# A two-helix grip on a Roadblock/LC7 protein

The surface we are looking at is mostly one helical face of a bacterial Roadblock/LC7 domain-containing protein. It mixes exposed hydrophobic side chains with lysines and arginines, and has glutamates at its edges. A 70-residue minibinder covers it with two helices.

Here is the target: MFKKILQPLVEETEGGVGAILIGYDGIPIDQYVKPEGGLNLGLVAVELVSALKEVKKAVVLLNLGGLEEVSLKTQSFHILVRTLDENYFVALAINDRGNLGKARYLLSRDRIKILEALS

And here is the starting binder: NETLPELQAALEKELPEGLELWQGYEDKARASGSEAAVARVLRYKRDNLRLFADYAAQETGETIEREAAQ

The predicted pose of the binder on its target:
């Protein structure tokens, strides 16, 4: 379904390990995760939902506009989160040797493809 | 992206392809009659092109440094 967008996104991303389309309600829609990447991205994204909702609430309360992007750098992975609309976000995971700049570019490029497929 | 000329050629090919992609989205949004949809496409296009420029500059700098070290 959405794997036609998610798989090329992950494969074109240097160091890409997976991508997931998920609602801010915690319900995953679809994902593509490389088996050898060493990351349970589905579990990661679900656990991140509550934190992302708090950040989303805070930026609204502080009159900063809507949340658009969050980047999480851990010792092993970058997790790049981009809001699609009020209800959904995409998380793209890259390993510690990946190229964050390219990842940000590619995820930004494909955001509207995903939005159109949702509608 | 091994040599500087090869990287430059790839970037020069990718930019027009991206612009054509965004033109397609803009045309579709305008056909919908929604001013909000058009504004969103134009904003996303601007953000994406900025990110492309940042990525291209980083890759060029890294390639120059690598070739200078050889």
């Amino acid at each position: 379904m959405f794997k036609k967008i998610l798989q090329p996104l992950v494969e074109e991303t240097e160091g890409g390990v997976g991508a997931i389309l998920i609602g801010y309600d915690g319900i995953p829609i679809d994902q593509y995760v490389k088996p050898e990447g060493g990351l349970n991205l589905g579990l990661v994204a679900v656990e991140l939902v509550s934190a992302l909702k708090e950040v989303k609430k805070a930026v609204v309360l502080l009159n900063l506009g809507g949340l658009e992007e969050v980047s999480l750098k851990t010792q092993s992975f970058h997790i790049l989160v981009r809001t699609l609309d009020e209800n959904y976000f995409v998380a793209l995971a890259i390993n510690d040797r990946g190229n964050l700049g390219k990842a940000r570019y590619l995820l930004s490029r494909d955001r509207i493809k995903i939005l159109e497929a949702l509608s | 992206n091994e040599t500087l000329p090869e990287l430059q050629a790839a970037l020069e090919k990718e930019l027009p392809e991206g612009l054509e992609l965004w033109q397609g989205y803009e045309d579709k949004a305008r056909a919908s009659g929604s001013e909000a949809a058009v504004a969103r496409v134009l904003r996303y296009k601007r953000d994406n092109l900025r990110l492309f420029a940042d990525y291209a500059a980083q890759e060029t700098g890294e390639t120059i440094e690598r070739e200078a070290a050889q």

Every structure and every change in binding that follows comes from computer prediction, with nothing measured at the bench. Each trial mutates the best design so far, which we call the parent.

## Along the target's helix

Trial 1 combines E14R, R40E, V41K and Y55F, and the predicted outlook for binding is strongly negative. In the parent, the binder's Glu14 hydrogen-bonds to the target's Tyr105, while its Val41 rests on the target's Ile112 and its Tyr55 on Gly101 and Lys102. The variant has no reliable pose, so we cannot say which mutation matters.

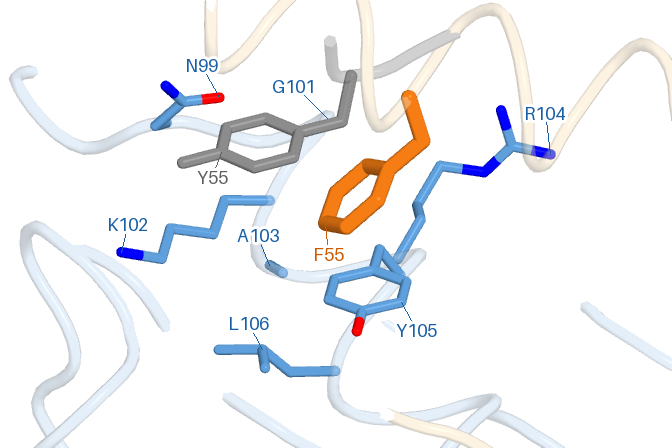
Y55F is overlaid on the parent's pose near Gly101 and Lys102, with the old side chain gray, the new one orange and target residues blue. Dashes in these pictures mark polar contacts in a single prediction; the text counts only contacts that most of the models share.

Trial 2 brings E14N, Y44P, L51V and Q58E, and the computed outcome is a steep decline. The binder's Tyr44 normally lies against the target's Arg111, Ile112 and Leu115. Proline removes that ring and tends to break helices, a plausible culprit, though there is no dependable pose to check.

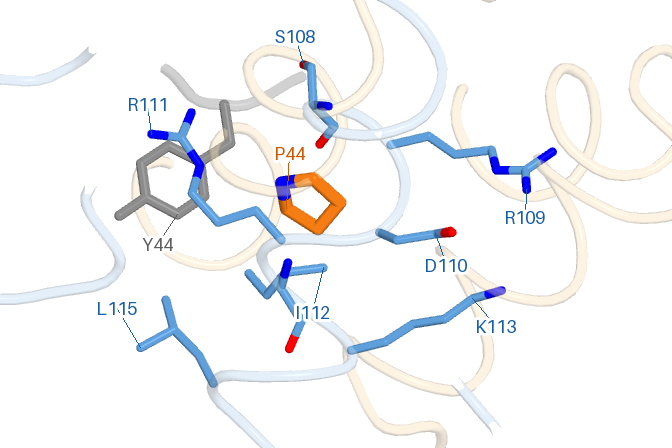
Y44P is overlaid on the parent's pose near Arg111, Ile112 and Leu115.

The trial 3 variant, with E14Q, W22Q, K28L and R40Y, is predicted to bind far less strongly. Its placement is again uncertain. The binder gives up the tryptophan covering the target's Ile112 and the lysine paired with Glu116, and either loss could contribute.

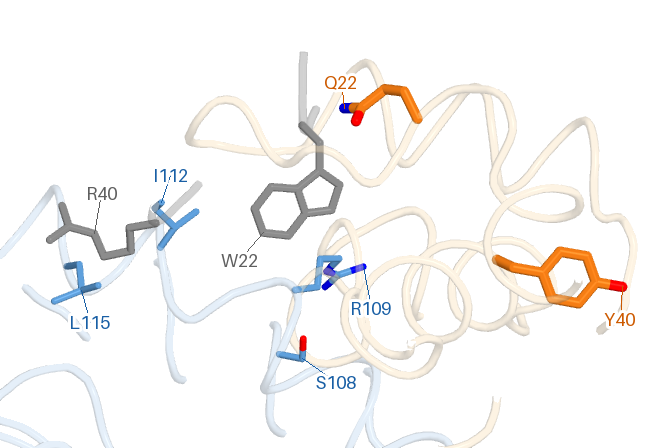
R40Y and W22Q are overlaid on the parent's pose near Ile112 and Leu115.

## Around Glu68 and Ser108 of the target

Trial 4 is R43K alone, and its modelled affinity is lower than the parent's. Lysine keeps the salt bridge to the target's Glu68. Elsewhere, the binder's Trp22 shifts from the target's Ile112 to Tyr105, and its Asn48 loses hold of Tyr105, so the cost may be indirect.

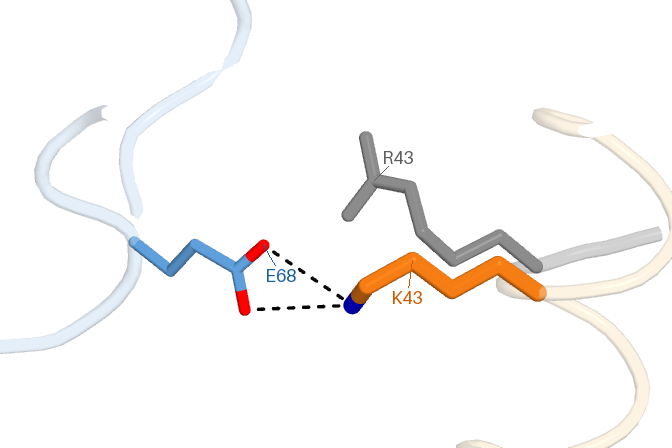
R43K is shown with the target's Glu68.

Under N48A, in trial 5, predicted binding is preserved. The binder's asparagine hydrogen-bonded to the target's Ser108 and the backbone of Tyr105, whereas alanine simply sits against Ser108. New contacts, including a salt bridge from the binder's Glu14 to the target's Arg109, may compensate. The parent stays.

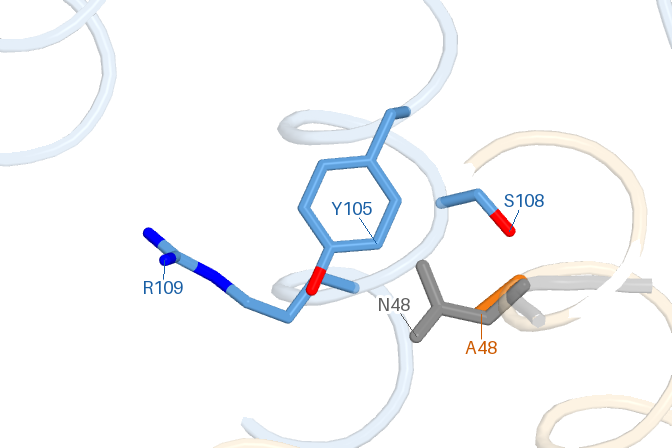
N48A is shown with Tyr105, Ser108 and Arg109.

Trial 6 sets D47E against the parent, and the two come out equivalent in the prediction. The longer acid reaches the target's Arg82 and Arg111 but remains near the like-charged Glu68. Extra salt bridges bring no evident gain, and we keep aspartate.

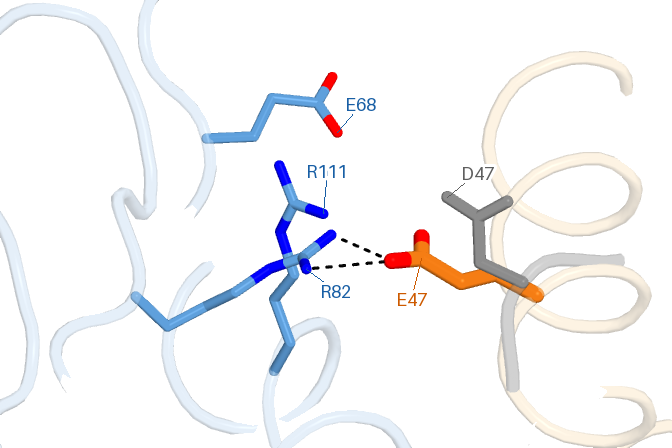
D47E is shown with Glu68, Arg82 and Arg111.

## Around the target's Tyr105

For trial 7, with G18L, W22F, N48A and L51D, the computed outlook is positive. The binder's Leu18 leans on the target's Tyr105 and Arg109, where glycine made no steady contact. Phe22 still covers the target's Ile112. Asp51 keeps leucine's contacts with the target's Arg104 and Tyr105 and hydrogen-bonds to Ser108, perhaps standing in for the asparagine that Ala48 replaces.

The binder's Glu14 and Asp47 also gain salt bridges to the target's Arg109 and Arg111, respectively. No single mutation can claim the credit, and all four go into the new parent.

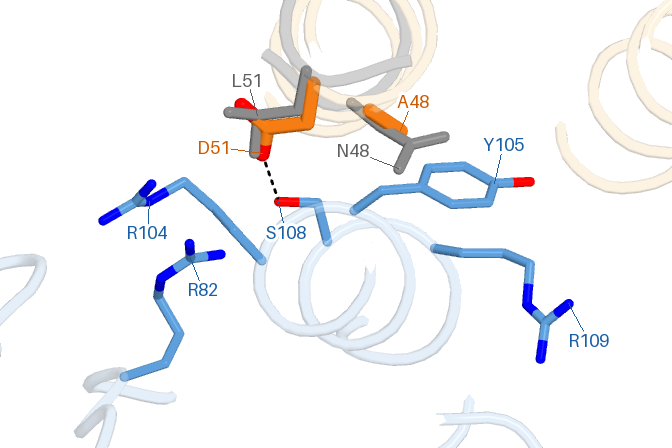
L51D and N48A are shown with Arg104, Tyr105, Ser108 and Arg109.

Trial 8 introduces E14H, Y25R, F52S and Y55F, and the predicted result is a sharp drop. The parent's Glu14, Phe52 and Tyr55 all touch the target's Tyr105, and its Tyr25 lies on Ile112 and Glu116. Losing two rings and an acid may be too much, but no trustworthy pose emerges.

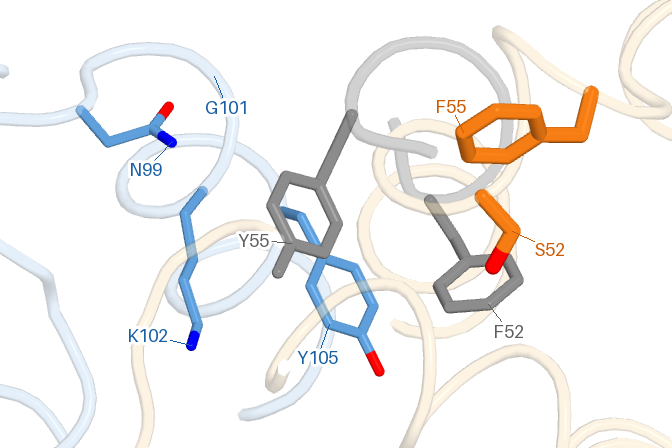
Y55F and F52S are overlaid on the parent's pose near Gly101, Lys102 and Tyr105.

The L18F variant of trial 9 is expected to bind about as strongly as the parent. Phenylalanine keeps the contact with the target's Tyr105 but loses Arg109, and the binder's Asp51 and Tyr55 give up some packing. The added bulk seems to buy nothing, so leucine stays.

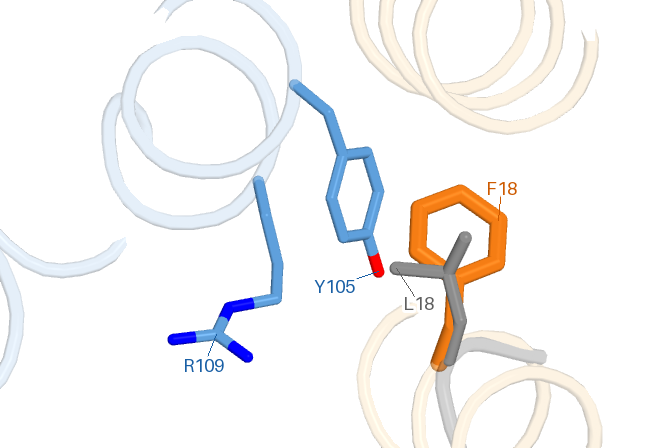
L18F is shown with Tyr105 and Arg109.

With L21Q, F52R, Y55W and Q58V in trial 10, modelled affinity falls far below the parent's. The binder's Arg52 and Trp55 keep their predecessors' contacts, and positions 21 and 58 were marginal already. However, the salt bridge from the binder's Glu14 to the target's Arg109 disappears. An arginine may also be unwelcome on this basic face, though the contacts hardly explain so large a drop.

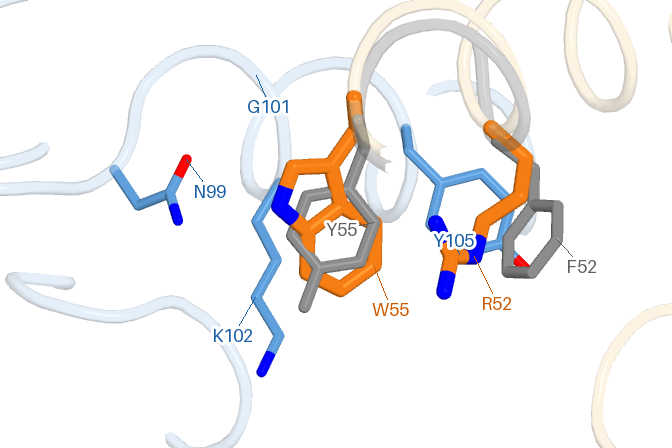
Y55W and F52R are shown with Gly101, Lys102 and Tyr105.

## The target's charged rim

Trial 11 returns to R43K, and predicted binding is improved. Both side chains pair with the target's Glu68, but in this parent the arginine also sits near the target's Arg111, and lysine avoids that likely repulsion. The starting design lacked that close approach, which may be why the same mutation fared worse in trial 4. Lys43 joins the parent.

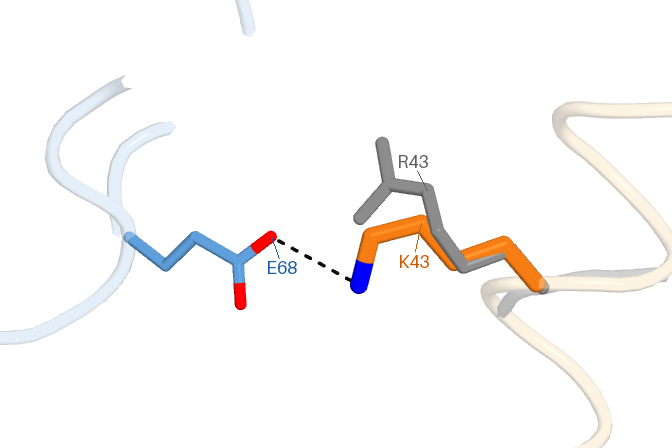
R43K is shown with the target's Glu68.

Compare trial 12, with L21W, K28Q, K43R and D51S, against this parent, and the prediction is much worse. The binder's Arg43 is back beside the target's Arg111, now without a bridge to Glu68. Gln28 reduces the salt bridge with the target's Glu116 to a hydrogen bond, and Ser51 keeps the bond to Ser108 but loses Arg104. Trp21 gains contacts with the target's Arg109 and Lys113, apparently too little to compensate.

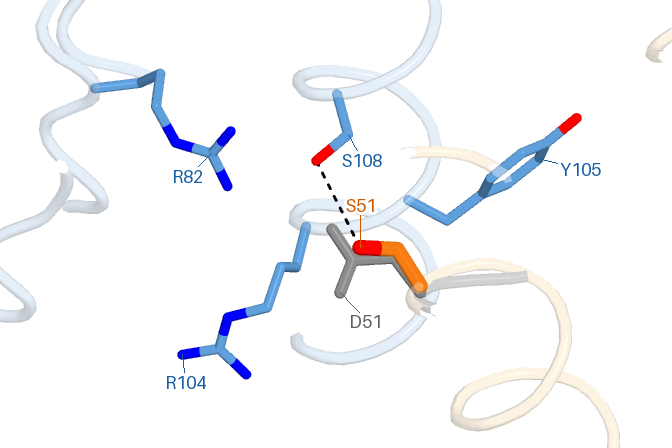
D51S is shown with Arg104, Tyr105 and Ser108.

Trial 13 makes E14K, F22L, K43A and E59D, with a very poor computed outlook. On the binder, position 14 turns positive where it paired with the target's Arg109, and position 43 can no longer pair with Glu68. Both look costly, but without a convincing pose that remains inference.

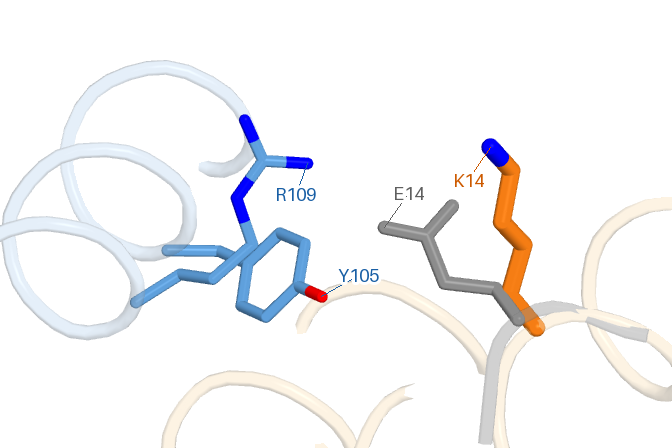
E14K is overlaid on the parent's pose near Tyr105 and Arg109.

## From Ile112 to Gly101 on the target

In trial 14 the mutations are F22A, Y44N, F52H and E59Y, and predicted binding declines heavily. The binder's Ala22 no longer reaches the target's Ile112, and Asn44 trades broad packing for a hydrogen bond to Arg111. His52 still touches the target's Tyr105 and Tyr59 finds new contacts, but the binder's Glu14 lets go of Tyr105 and Arg109. Uncovering the hydrophobic patch probably contributes.

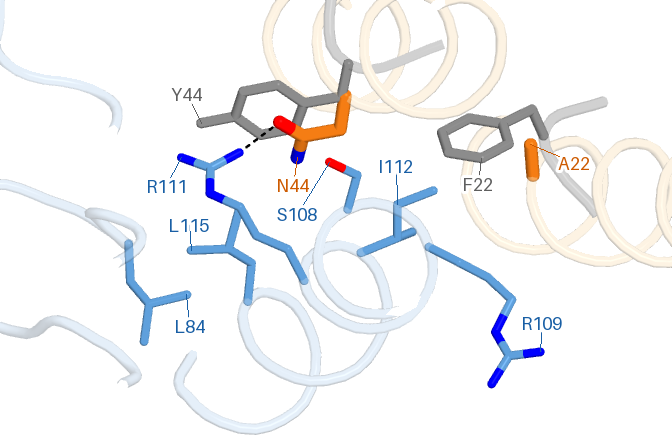
Y44N and F22A are shown with Arg111, Ile112 and Leu115.

Trial 15's variant, carrying F22K, A48G, F52K and Y55L, is expected to bind much more weakly. It cannot be placed with confidence. Lysines replace the binder's rings on the target's Ile112 and Tyr105, adding positive charge to a basic surface, while glycine may loosen the second helix.

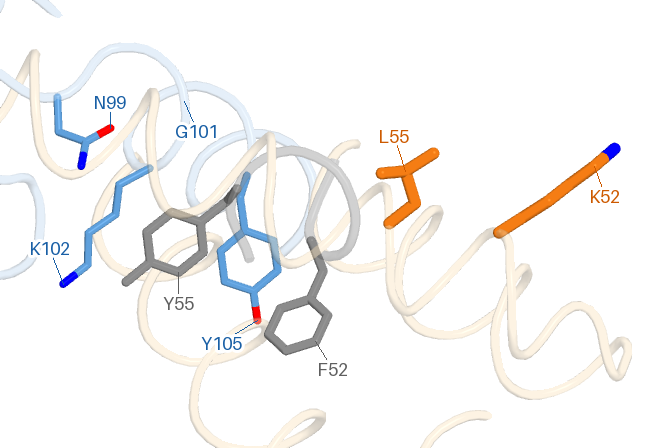
Y55L and F52K are overlaid on the parent's pose near Gly101, Lys102 and Tyr105.

For E14V, L18Q, K43Y and Y55S, in trial 16, computed affinity is far lower than the parent's. Three of the replaced binder residues touched the target's Tyr105, and the fourth paired with Glu68. With no settled pose, we cannot separate their effects.

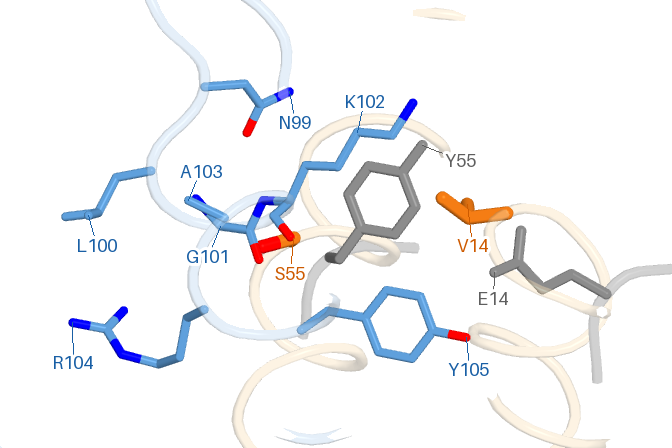
Y55S and E14V are overlaid on the parent's pose near Gly101, Lys102 and Tyr105.

## The whole interface

The best design is the one from trial 11, carrying G18L, W22F, R43K, N48A and L51D. Its interface is confidently modelled, and it is predicted to bind far better than the start.

Here is its sequence: NETLPELQAALEKELPELLELFQGYEDKARASGSEAAVARVLKYKRDALRDFADYAAQETGETIEREAAQ

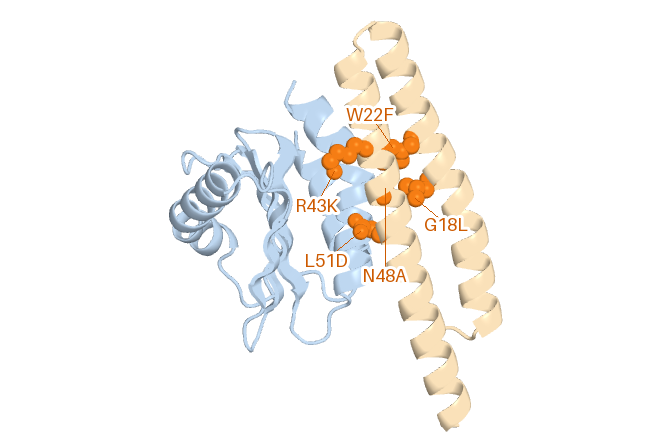
The final complex has the target in pale blue, the binder in pale orange and the changed side chains as orange spheres.

So what does this target want? The predictions favor hydrophobic cover in two places. The binder's Leu18, Phe52 and Tyr55 surround the target's Tyr105, with phenylalanine also tolerated at 18. Its Phe22, Tyr25, Val41 and Tyr44 cover the target's Ile112. In between, a small Ala48 suffices against the target's Ser108, with Asp51 supplying the hydrogen bond.

They also favor matched charges. The binder's Glu14 and an acid at 47 face the target's Arg109 and Arg111, while its Lys28 and Lys43 face Glu116 and Glu68. The preference for lysine at 43 depends on the rest of the design.

They argue against stripping away the aromatic rings, replacing the binder's Glu14, adding positive charge opposite the target's arginines, or putting proline in the second helix. Most of those warnings come from mutations made in groups, so treat them as patterns, with the individual costs still unknown.